# Mutational analysis of a minibinder against the 5'-deoxynucleotidase HDDC2

The binder covered a largely helical surface of the 5'-deoxynucleotidase HDDC2 from Pancrustacea, where aromatic and aliphatic side chains lay among charged ones. All structures and binding effects described here were predicted by computation, and none was measured experimentally.

Target sequence: MAAECTRYLEFFKHIGKLKHIKRTGWVHRNVKEPETISGHMYRMAIMAFLLDEKDNVNRDRVLKMSLVHDMAECIVGDLTPHCGVSDEEKHKRELSAMDHFKTLLGEKAGNEMYNMFLEYEEQKTAEAQLVKDLDKFDMILQAFEYETDQNRTSGNTVESQQSLPLADTTTT

Starting binder, 63 residues: MFFARFSRRFGDTALMQKLIRALIEEIFYEISSGDFHGDPEEQWEEAEERLERYFEEFDDFDF

Predicted starting complex, target first:
Amino acid sequence: MAAECTRYLEFFKHIGKLKHIKRTGWVHRNVKEPETISGHMYRMAIMAFLLDEKDNVNRDRVLKMSLVHDMAECIVGDLTPHCGVSDEEKHKRELSAMDHFKTLLGEKAGNEMYNMFLEYEEQKTAEAQLVKDLDKFDMILQAFEYETDQNRTSGNTVESQQSLPLADTTTT
Amino acid sequence: MFFARFSRRFGDTALMQKLIRALIEEIFYEISSGDFHGDPEEQWEEAEERLERYFEEFDDFDF
Repeated sequence: MAAECTRYLEFFKHIGKLKHIKRTGWVHRNVKEPETISGHMYRMAIMAFLLDEKDNVNRDRVLKMSLVHDMAECIVGDLTPHCGVSDEEKHKRELSAMDHFKTLLGEKAGNEMYNMFLEYEEQKTAEAQLVKDLDKFDMILQAFEYETDQNRTSGNTVESQQSLPLADTTTT
Repeated sequence: MFFARFSRRFGDTALMQKLIRALIEEIFYEISSGDFHGDPEEQWEEAEERLERYFEEFDDFDF
């Protein structure tokens, strides 16, 4: 049996957790059945297909980086300011998780993902900054979708109410 | 122009400018189709305030 493929399966099992981990921000807002981390990353990556030469970025790099930027959350969790963890400690834990993935994936794939994570965290390239923009846009679109669904469901009688991703009080 | 209000929230890539414009128009359509009874100018102001609220929630979540 190839020990390399056994390490790949271990990596895939870690990544598979992203299919079930709910986004912490929506959980804190009591969104019923909130999106998963993988669902969020997937839609960001799909948005990257819309890039063309006029956007002056490497589309394939933006797509890959969208899939990499939150990978560490399957180990570290989706940490928010409410978790009481400093930005420095969060970064340290995420780097440790990405380094672990590198040991599982080997030098070629492991270095590629590790370096993309670092590029995203540094926010210095156009690609990294655009991935941050896509992250923001995906969240805003998701907030709009949740609020719209709540308004329509309230008109049709619902089994339960949930807080919108924004406050559950009057909108400002 | 309404993008001045939101332009600092995003870089200036063509795709992002198009997407945020499309989103605020979609919010406006939802408001104009619902129970909000203001005139179109008031409906547009409400759409802008809703979009601003979504940006504020992003900053608070630190996603």

Binder helix 2 ran along target Phe137, Ile140 and Phe144, while helix 3 and the tail extended toward target Met139, Trp26 and Arg29. Each variant was compared with its parent, the best design up to that point.

## 1. A14D, L19R, E57R and F61V

Together, A14D, L19R, E57R and F61V were predicted to destabilize the complex severely, and were discarded. In the parent, the Ala14 backbone bonded to target Asp55, Leu19 lay against target Phe137, and Glu57 and Phe61 both met target Arg29. The variant could not be placed reliably. Arginine beside a hydrophobic patch or another arginine may have been costly, but no mutation was isolated.

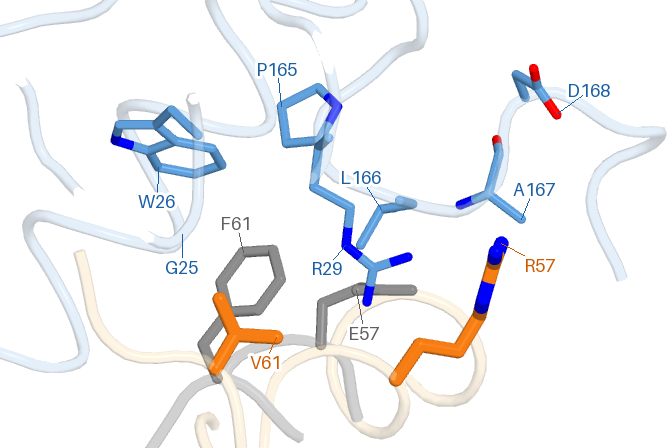
E57R and F61V, overlaid on the parent's pose near target Trp26 and Arg29, with old side chains gray, new ones orange and target residues blue. Here and below, any dashes link polar atoms that lie close in one sampled model; the description keeps to bonds found in a majority of the models.

## 2. E57D

E57D, in helix 3, was predicted to be tolerated without benefit, so the parent stayed. The shorter aspartate preserved the salt bridge to target Arg29, suggesting that either acid could serve. Binder Arg50 also gained a salt bridge to target Glu147.

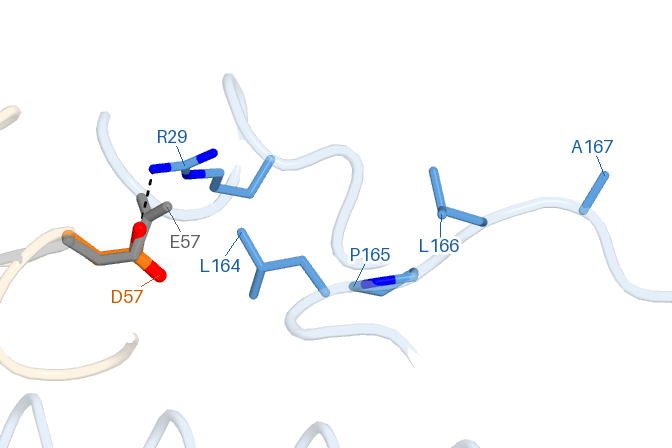
E57D beside target Arg29 and Leu166.

## 3. F61M

F61M left predicted binding essentially unchanged and was not retained. At the end of helix 3, phenylalanine had rested on target Arg29, whereas methionine also reached Gly25, Trp26 and Met139. Binder Phe63, however, moved off target Arg23, Gly25 and Met139, so gains and losses may have cancelled.

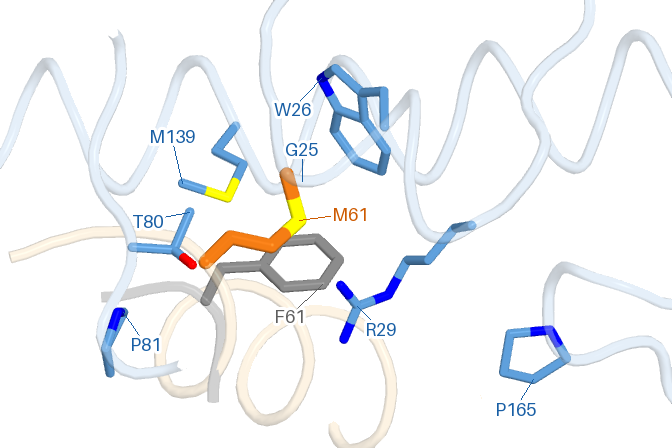
F61M among target Gly25, Trp26, Arg29 and Met139.

## 4. L19K, L23K, E26D and F58A

The combination of L19K, L23K, E26D and F58A was predicted to be highly damaging and was dropped. No dependable binding arrangement emerged. In the parent, Leu19, Leu23 and Glu26 of helix 2 covered the target strip from Phe137 to Phe144, and Phe58 of helix 3 met target Asp135, Lys136 and Met139. Introducing charges and removing a ring probably sacrificed much of this hydrophobic burial.

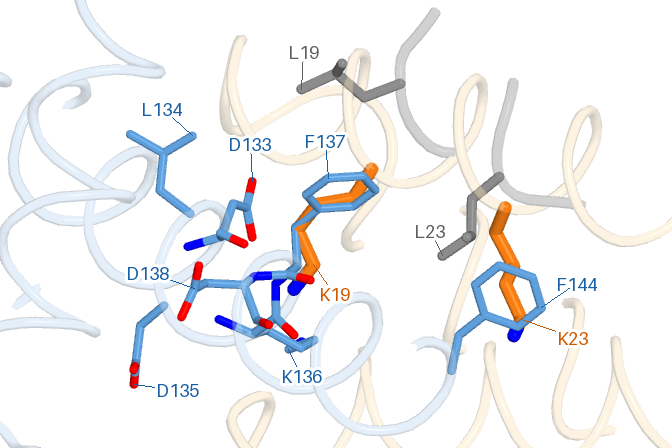
L23K and L19K, overlaid on the parent's pose near target Phe137 and Phe144.

## 5. L19R, Y54L, E57T and F63L

L19R, Y54L, E57T and F63L were predicted to weaken binding greatly, and the parent was kept. The binder shifted, with Arg19 bonding to the backbone of target Leu50 where leucine had covered Phe137. Binder Leu54 lacked the tyrosine's contact with target Ile140 and its hydrogen bond to Glu147, and binder Leu15 left target Leu50 and Leu51. Thr57 and Leu63 both touched target Met139, but the salt bridge from position 57 was gone.

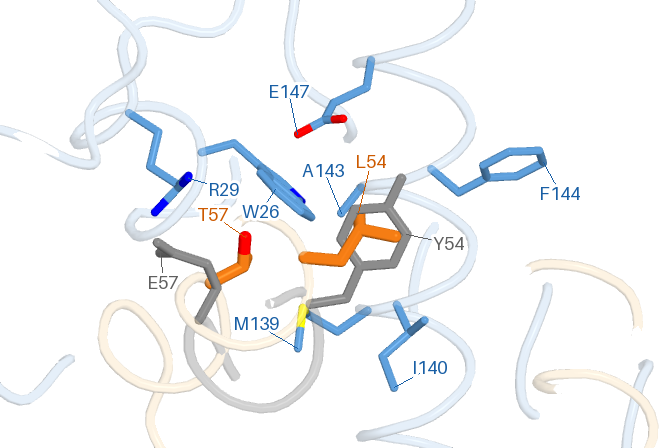
Y54L and E57T with target Trp26, Arg29, Ile140 and Glu147.

## 6. F10W, L15M, E57Q and D62W

F10W, L15M, E57Q and D62W were jointly predicted to destabilize the complex and were not carried forward. In the binder's loops, Trp10 added contact with target Lys136, Phe137 and Ile140, and position 62 moved from target Pro81 to Lys136 and Met139. Met15 behaved like the leucine, while Gln57 traded the salt bridge to target Arg29 for a backbone hydrogen bond. Binder Arg9 and Phe63 lost contacts, perhaps displaced by the neighboring tryptophans.

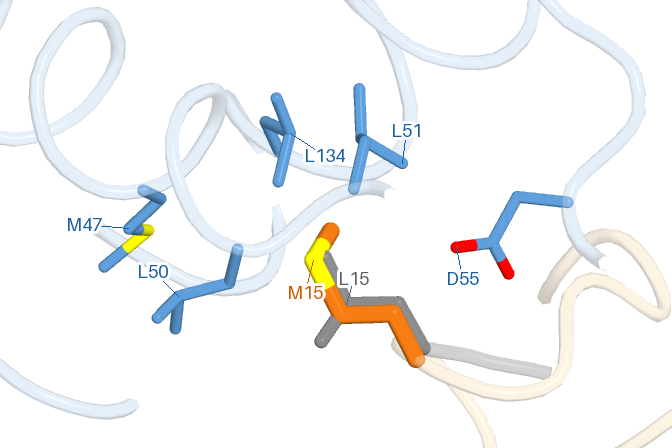
L15M against target Leu50, Leu51 and Asp55.

## 7. I27M, E46D, R50L and R53E

As a group, I27M, E46D, R50L and R53E were predicted to be neutral, leaving the parent in place. Met27 in helix 2 maintained contact with target Phe144, and the other new residues, in helix 3, had no persistent target partner. The lost salt bridge between binder Arg53 and target Glu147 appeared dispensable.

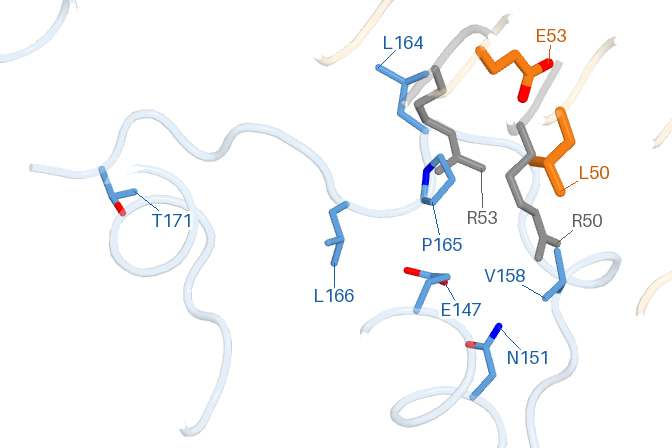
R53E and R50L near target Glu147 and Asn151.

## 8. L51Y

L51Y had no clear effect on predicted stability and was set aside. This helix 3 leucine had only grazed target Ile140. The larger tyrosine rested against it, but fuller contact alone apparently offered little.

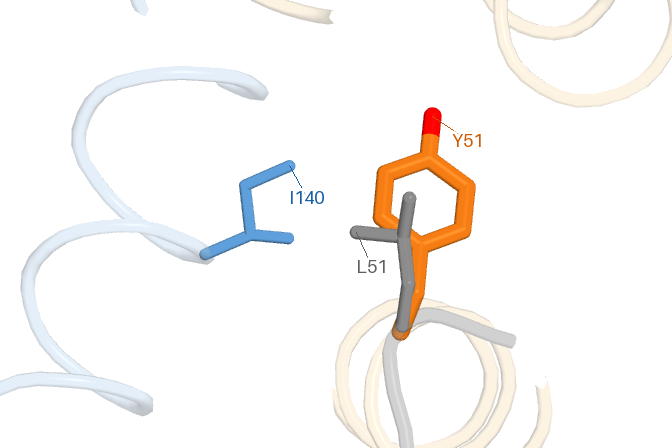
L51Y next to target Ile140.

## 9. E57M

E57M was predicted to strengthen binding, and this variant became the parent. Glutamate in helix 3 had formed a salt bridge with target Arg29. Methionine instead nestled among target Trp26, Arg29, Ala143 and Leu166. Exposed salt bridges often contribute little because water competes for both charges, so burying a long, flexible, nonpolar side chain here was probably worth more.

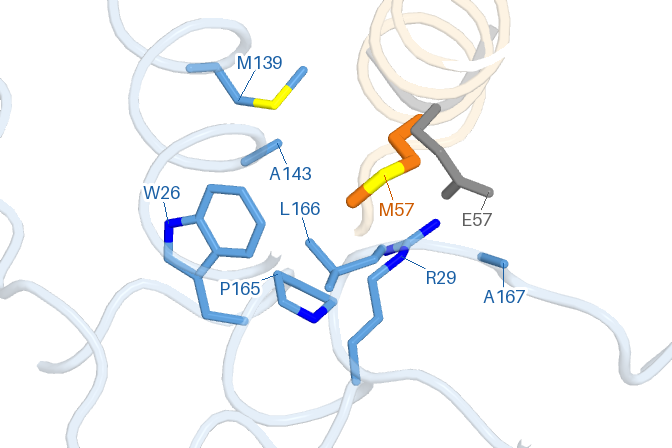
E57M among target Trp26, Arg29, Ala143 and Leu166.

## 10. R9Y, I20V, F55L and F58Y

R9Y, I20V, F55L and F58Y were predicted to stabilize the complex, and all joined E57M in the new parent. In helix 3, Tyr58 kept the phenylalanine's contacts, reached target Lys132 and hydrogen-bonded to target Asp135. Leu55 gave up target Lys136 but stayed on Ile140, now joined by binder Leu51. Tyr9 in helix 1 preserved a backbone bond to target Lys136, and Val20 in helix 2 remained peripheral. The Tyr58 hydrogen bond was a plausible contributor, although it was never tested separately.

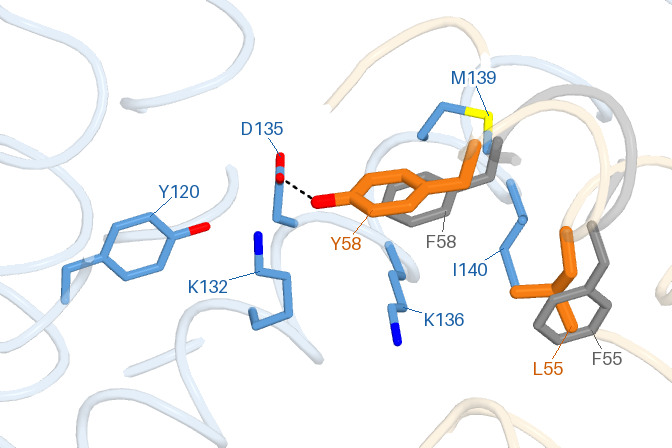
F58Y and F55L with target Lys132, Asp135, Lys136 and Ile140.

## 11. A14Y

A14Y, near the start of helix 2, was predicted to be tolerated but no better, and was not adopted. The ring leaned on target Lys54, while the hydrogen bond to target Asp55 persisted, as expected for a bond made by the backbone.

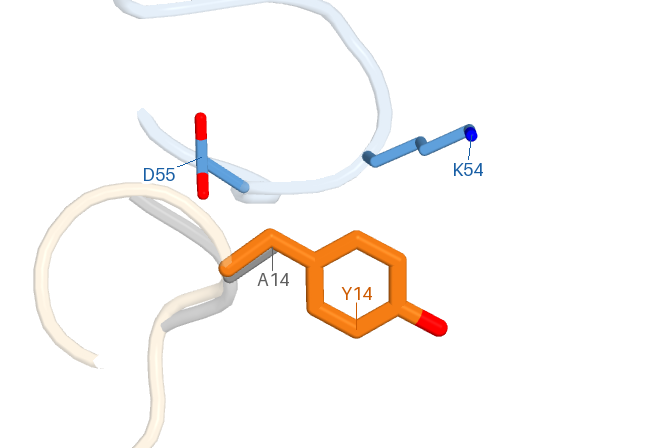
A14Y beside target Lys54 and Asp55.

## 12. L23E, E30L, D60E and D62Y

With L23E, E30L, D60E and D62Y, binding was predicted to weaken, so the parent stood. Glu23 placed a charge on the hydrophobic strip and lost target Ile140 and Leu141, while Leu30 could not pair with target Arg152. Glu60 kept a salt bridge to target Arg29 but released His82. In the tail, Tyr62 exchanged salt bridges with target Lys90 and Lys132 for hydrogen bonds to Arg23 and His40. Any of these changes could have contributed.

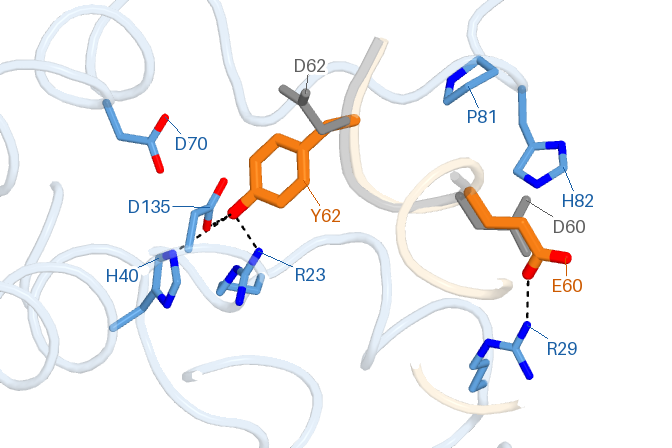
D62Y and D60E near target Arg23, Arg29, His40 and His82.

## 13. K18Q

K18Q was predicted neither to strengthen nor to weaken binding, and was not kept. Lys18 in helix 2 had sat near the similarly charged target Lys54, which glutamine only brushed. Any repulsion removed was probably small, perhaps screened by water.

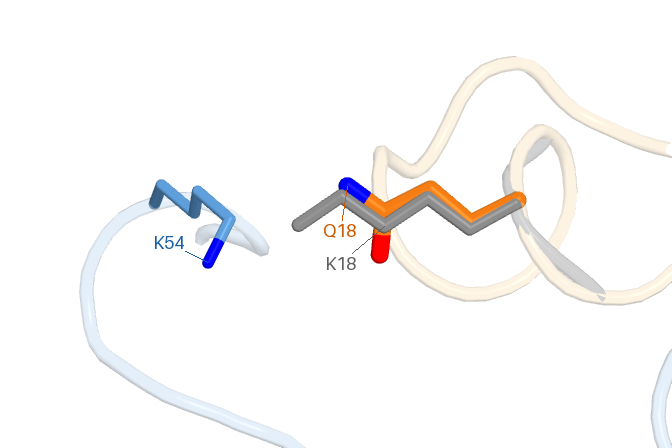
K18Q near target Lys54.

## 14. A14I

For A14I the prediction was neutral, and alanine remained. Like tyrosine before it, isoleucine touched target Lys54 and preserved the backbone bond to target Asp55, suggesting that side-chain size mattered little here.

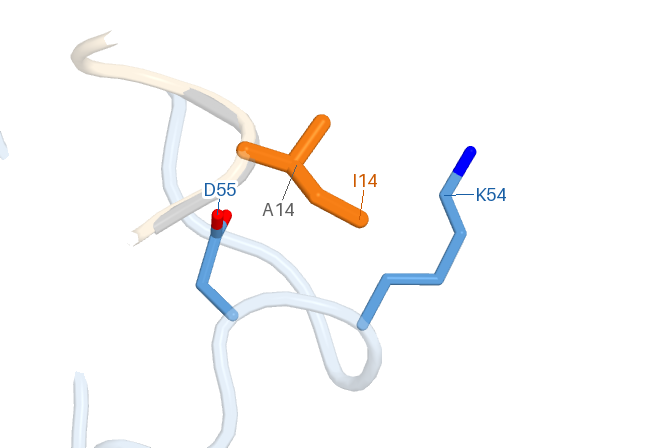
A14I beside target Lys54 and Asp55.

## 15. M16Y, V20I, E26Q and Y58P

M16Y, V20I, E26Q and Y58P were predicted to be severely damaging and were rejected. In helix 2, Tyr16 lost target Leu130, Ile20 settled against target Phe137, and Gln26 stayed on target Phe144. Pro58 retained none of the tyrosine's contacts and, lacking an amide hydrogen, may have distorted helix 3. Backbone bonds from binder Tyr9, Ala14 and Leu15 to the target also vanished, so the disruption was widespread and could not be assigned to one mutation.

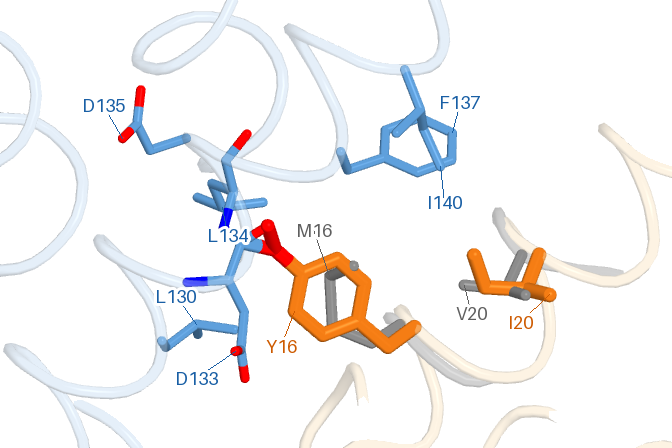
M16Y and V20I with target Leu130, Asp133 and Phe137.

## 16. G11H

G11H left the predicted stability of the complex about the same and was not taken forward. In the loop before helix 2, histidine kept the backbone bond to target Asp133, added a side-chain bond to it and touched target Gln129. The contacts did not explain the lack of gain.

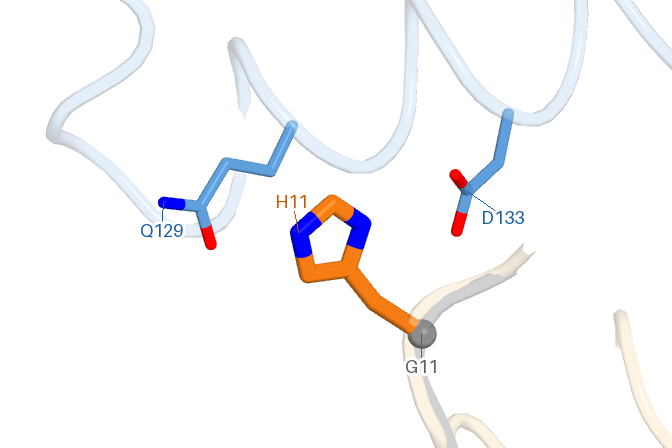
G11H next to target Gln129 and Asp133.

## 17. F10I, M16L, L55F and M57A

F10I, M16L, L55F and M57A were predicted to weaken binding and were discarded. Loop residue Ile10 no longer reached target Lys136 or Phe137. Ala57 touched only target Leu166, whereas the parent's methionine had met Trp26, Arg29, Met139 and Leu164. Leu16 and Phe55 kept their partners, making lost burial at positions 10 and 57 a likely cause, although binder Asp60 also lost its bonds to target Arg29 and His82.

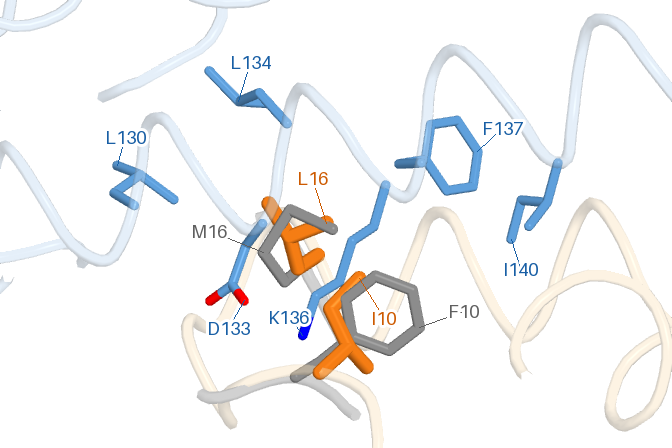
M16L and F10I near target Leu130, Asp133, Lys136 and Phe137.

## 18. R53Y

R53Y, in helix 3, was predicted to be tolerated without advantage, and the parent was retained. Arginine had scarcely reached the target, whereas tyrosine lay on target Leu164 and Pro165 and bonded to the latter's backbone. Binder Met57 meanwhile lost target Trp26 and Leu164, possibly offsetting the gain.

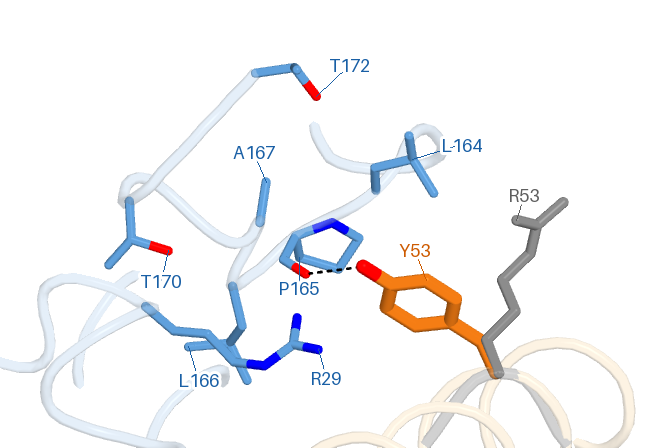
R53Y beside target Leu164 and Pro165.

## The best design and what the target favored

Variant 10 was the best design overall, carrying R9Y, I20V, F55L, E57M and F58Y. Its interface was modelled with confidence, and it was predicted to bind more strongly than the starting binder.

Final sequence: MFFARFSRYFGDTALMQKLVRALIEEIFYEISSGDFHGDPEEQWEEAEERLERYLEMYDDFDF

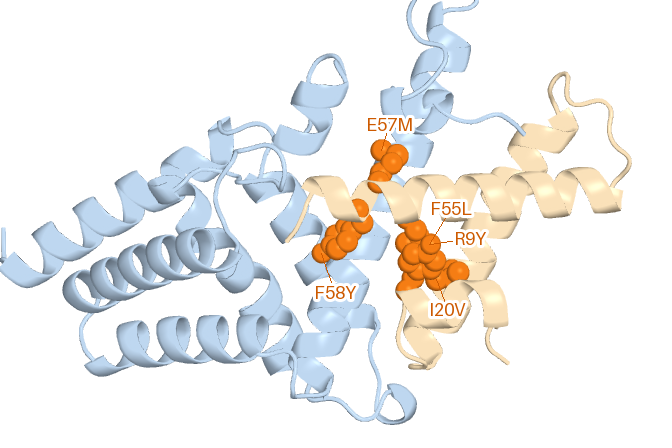
The final complex, with the target pale blue, the binder pale orange and side chains that differ from the start as orange spheres.

The predictions favored a hydrophobic face, formed by binder Phe10, Met16, Leu19, Leu23, Ile27 and Leu55, over target Phe137, Ile140 and Phe144. The clearest single preference was for a long nonpolar side chain at binder position 57, beside target Trp26 and Arg29. Tyrosines at binder positions 54 and 58 combined burial with hydrogen bonds to target Glu147 and Asp135. Around this core, acidic binder residues 30, 60 and 62 paired with basic target residues, while positions 9, 11 and 14 bonded through their backbones and accepted different side chains.

The predictions disfavored variants with charges at binder positions 19 or 23, alanine at 57, or alanine or proline at 58, although each of these came with other mutations. Adding peripheral contacts through larger side chains at binder positions 11, 14, 51 or 53 brought no clear predicted benefit.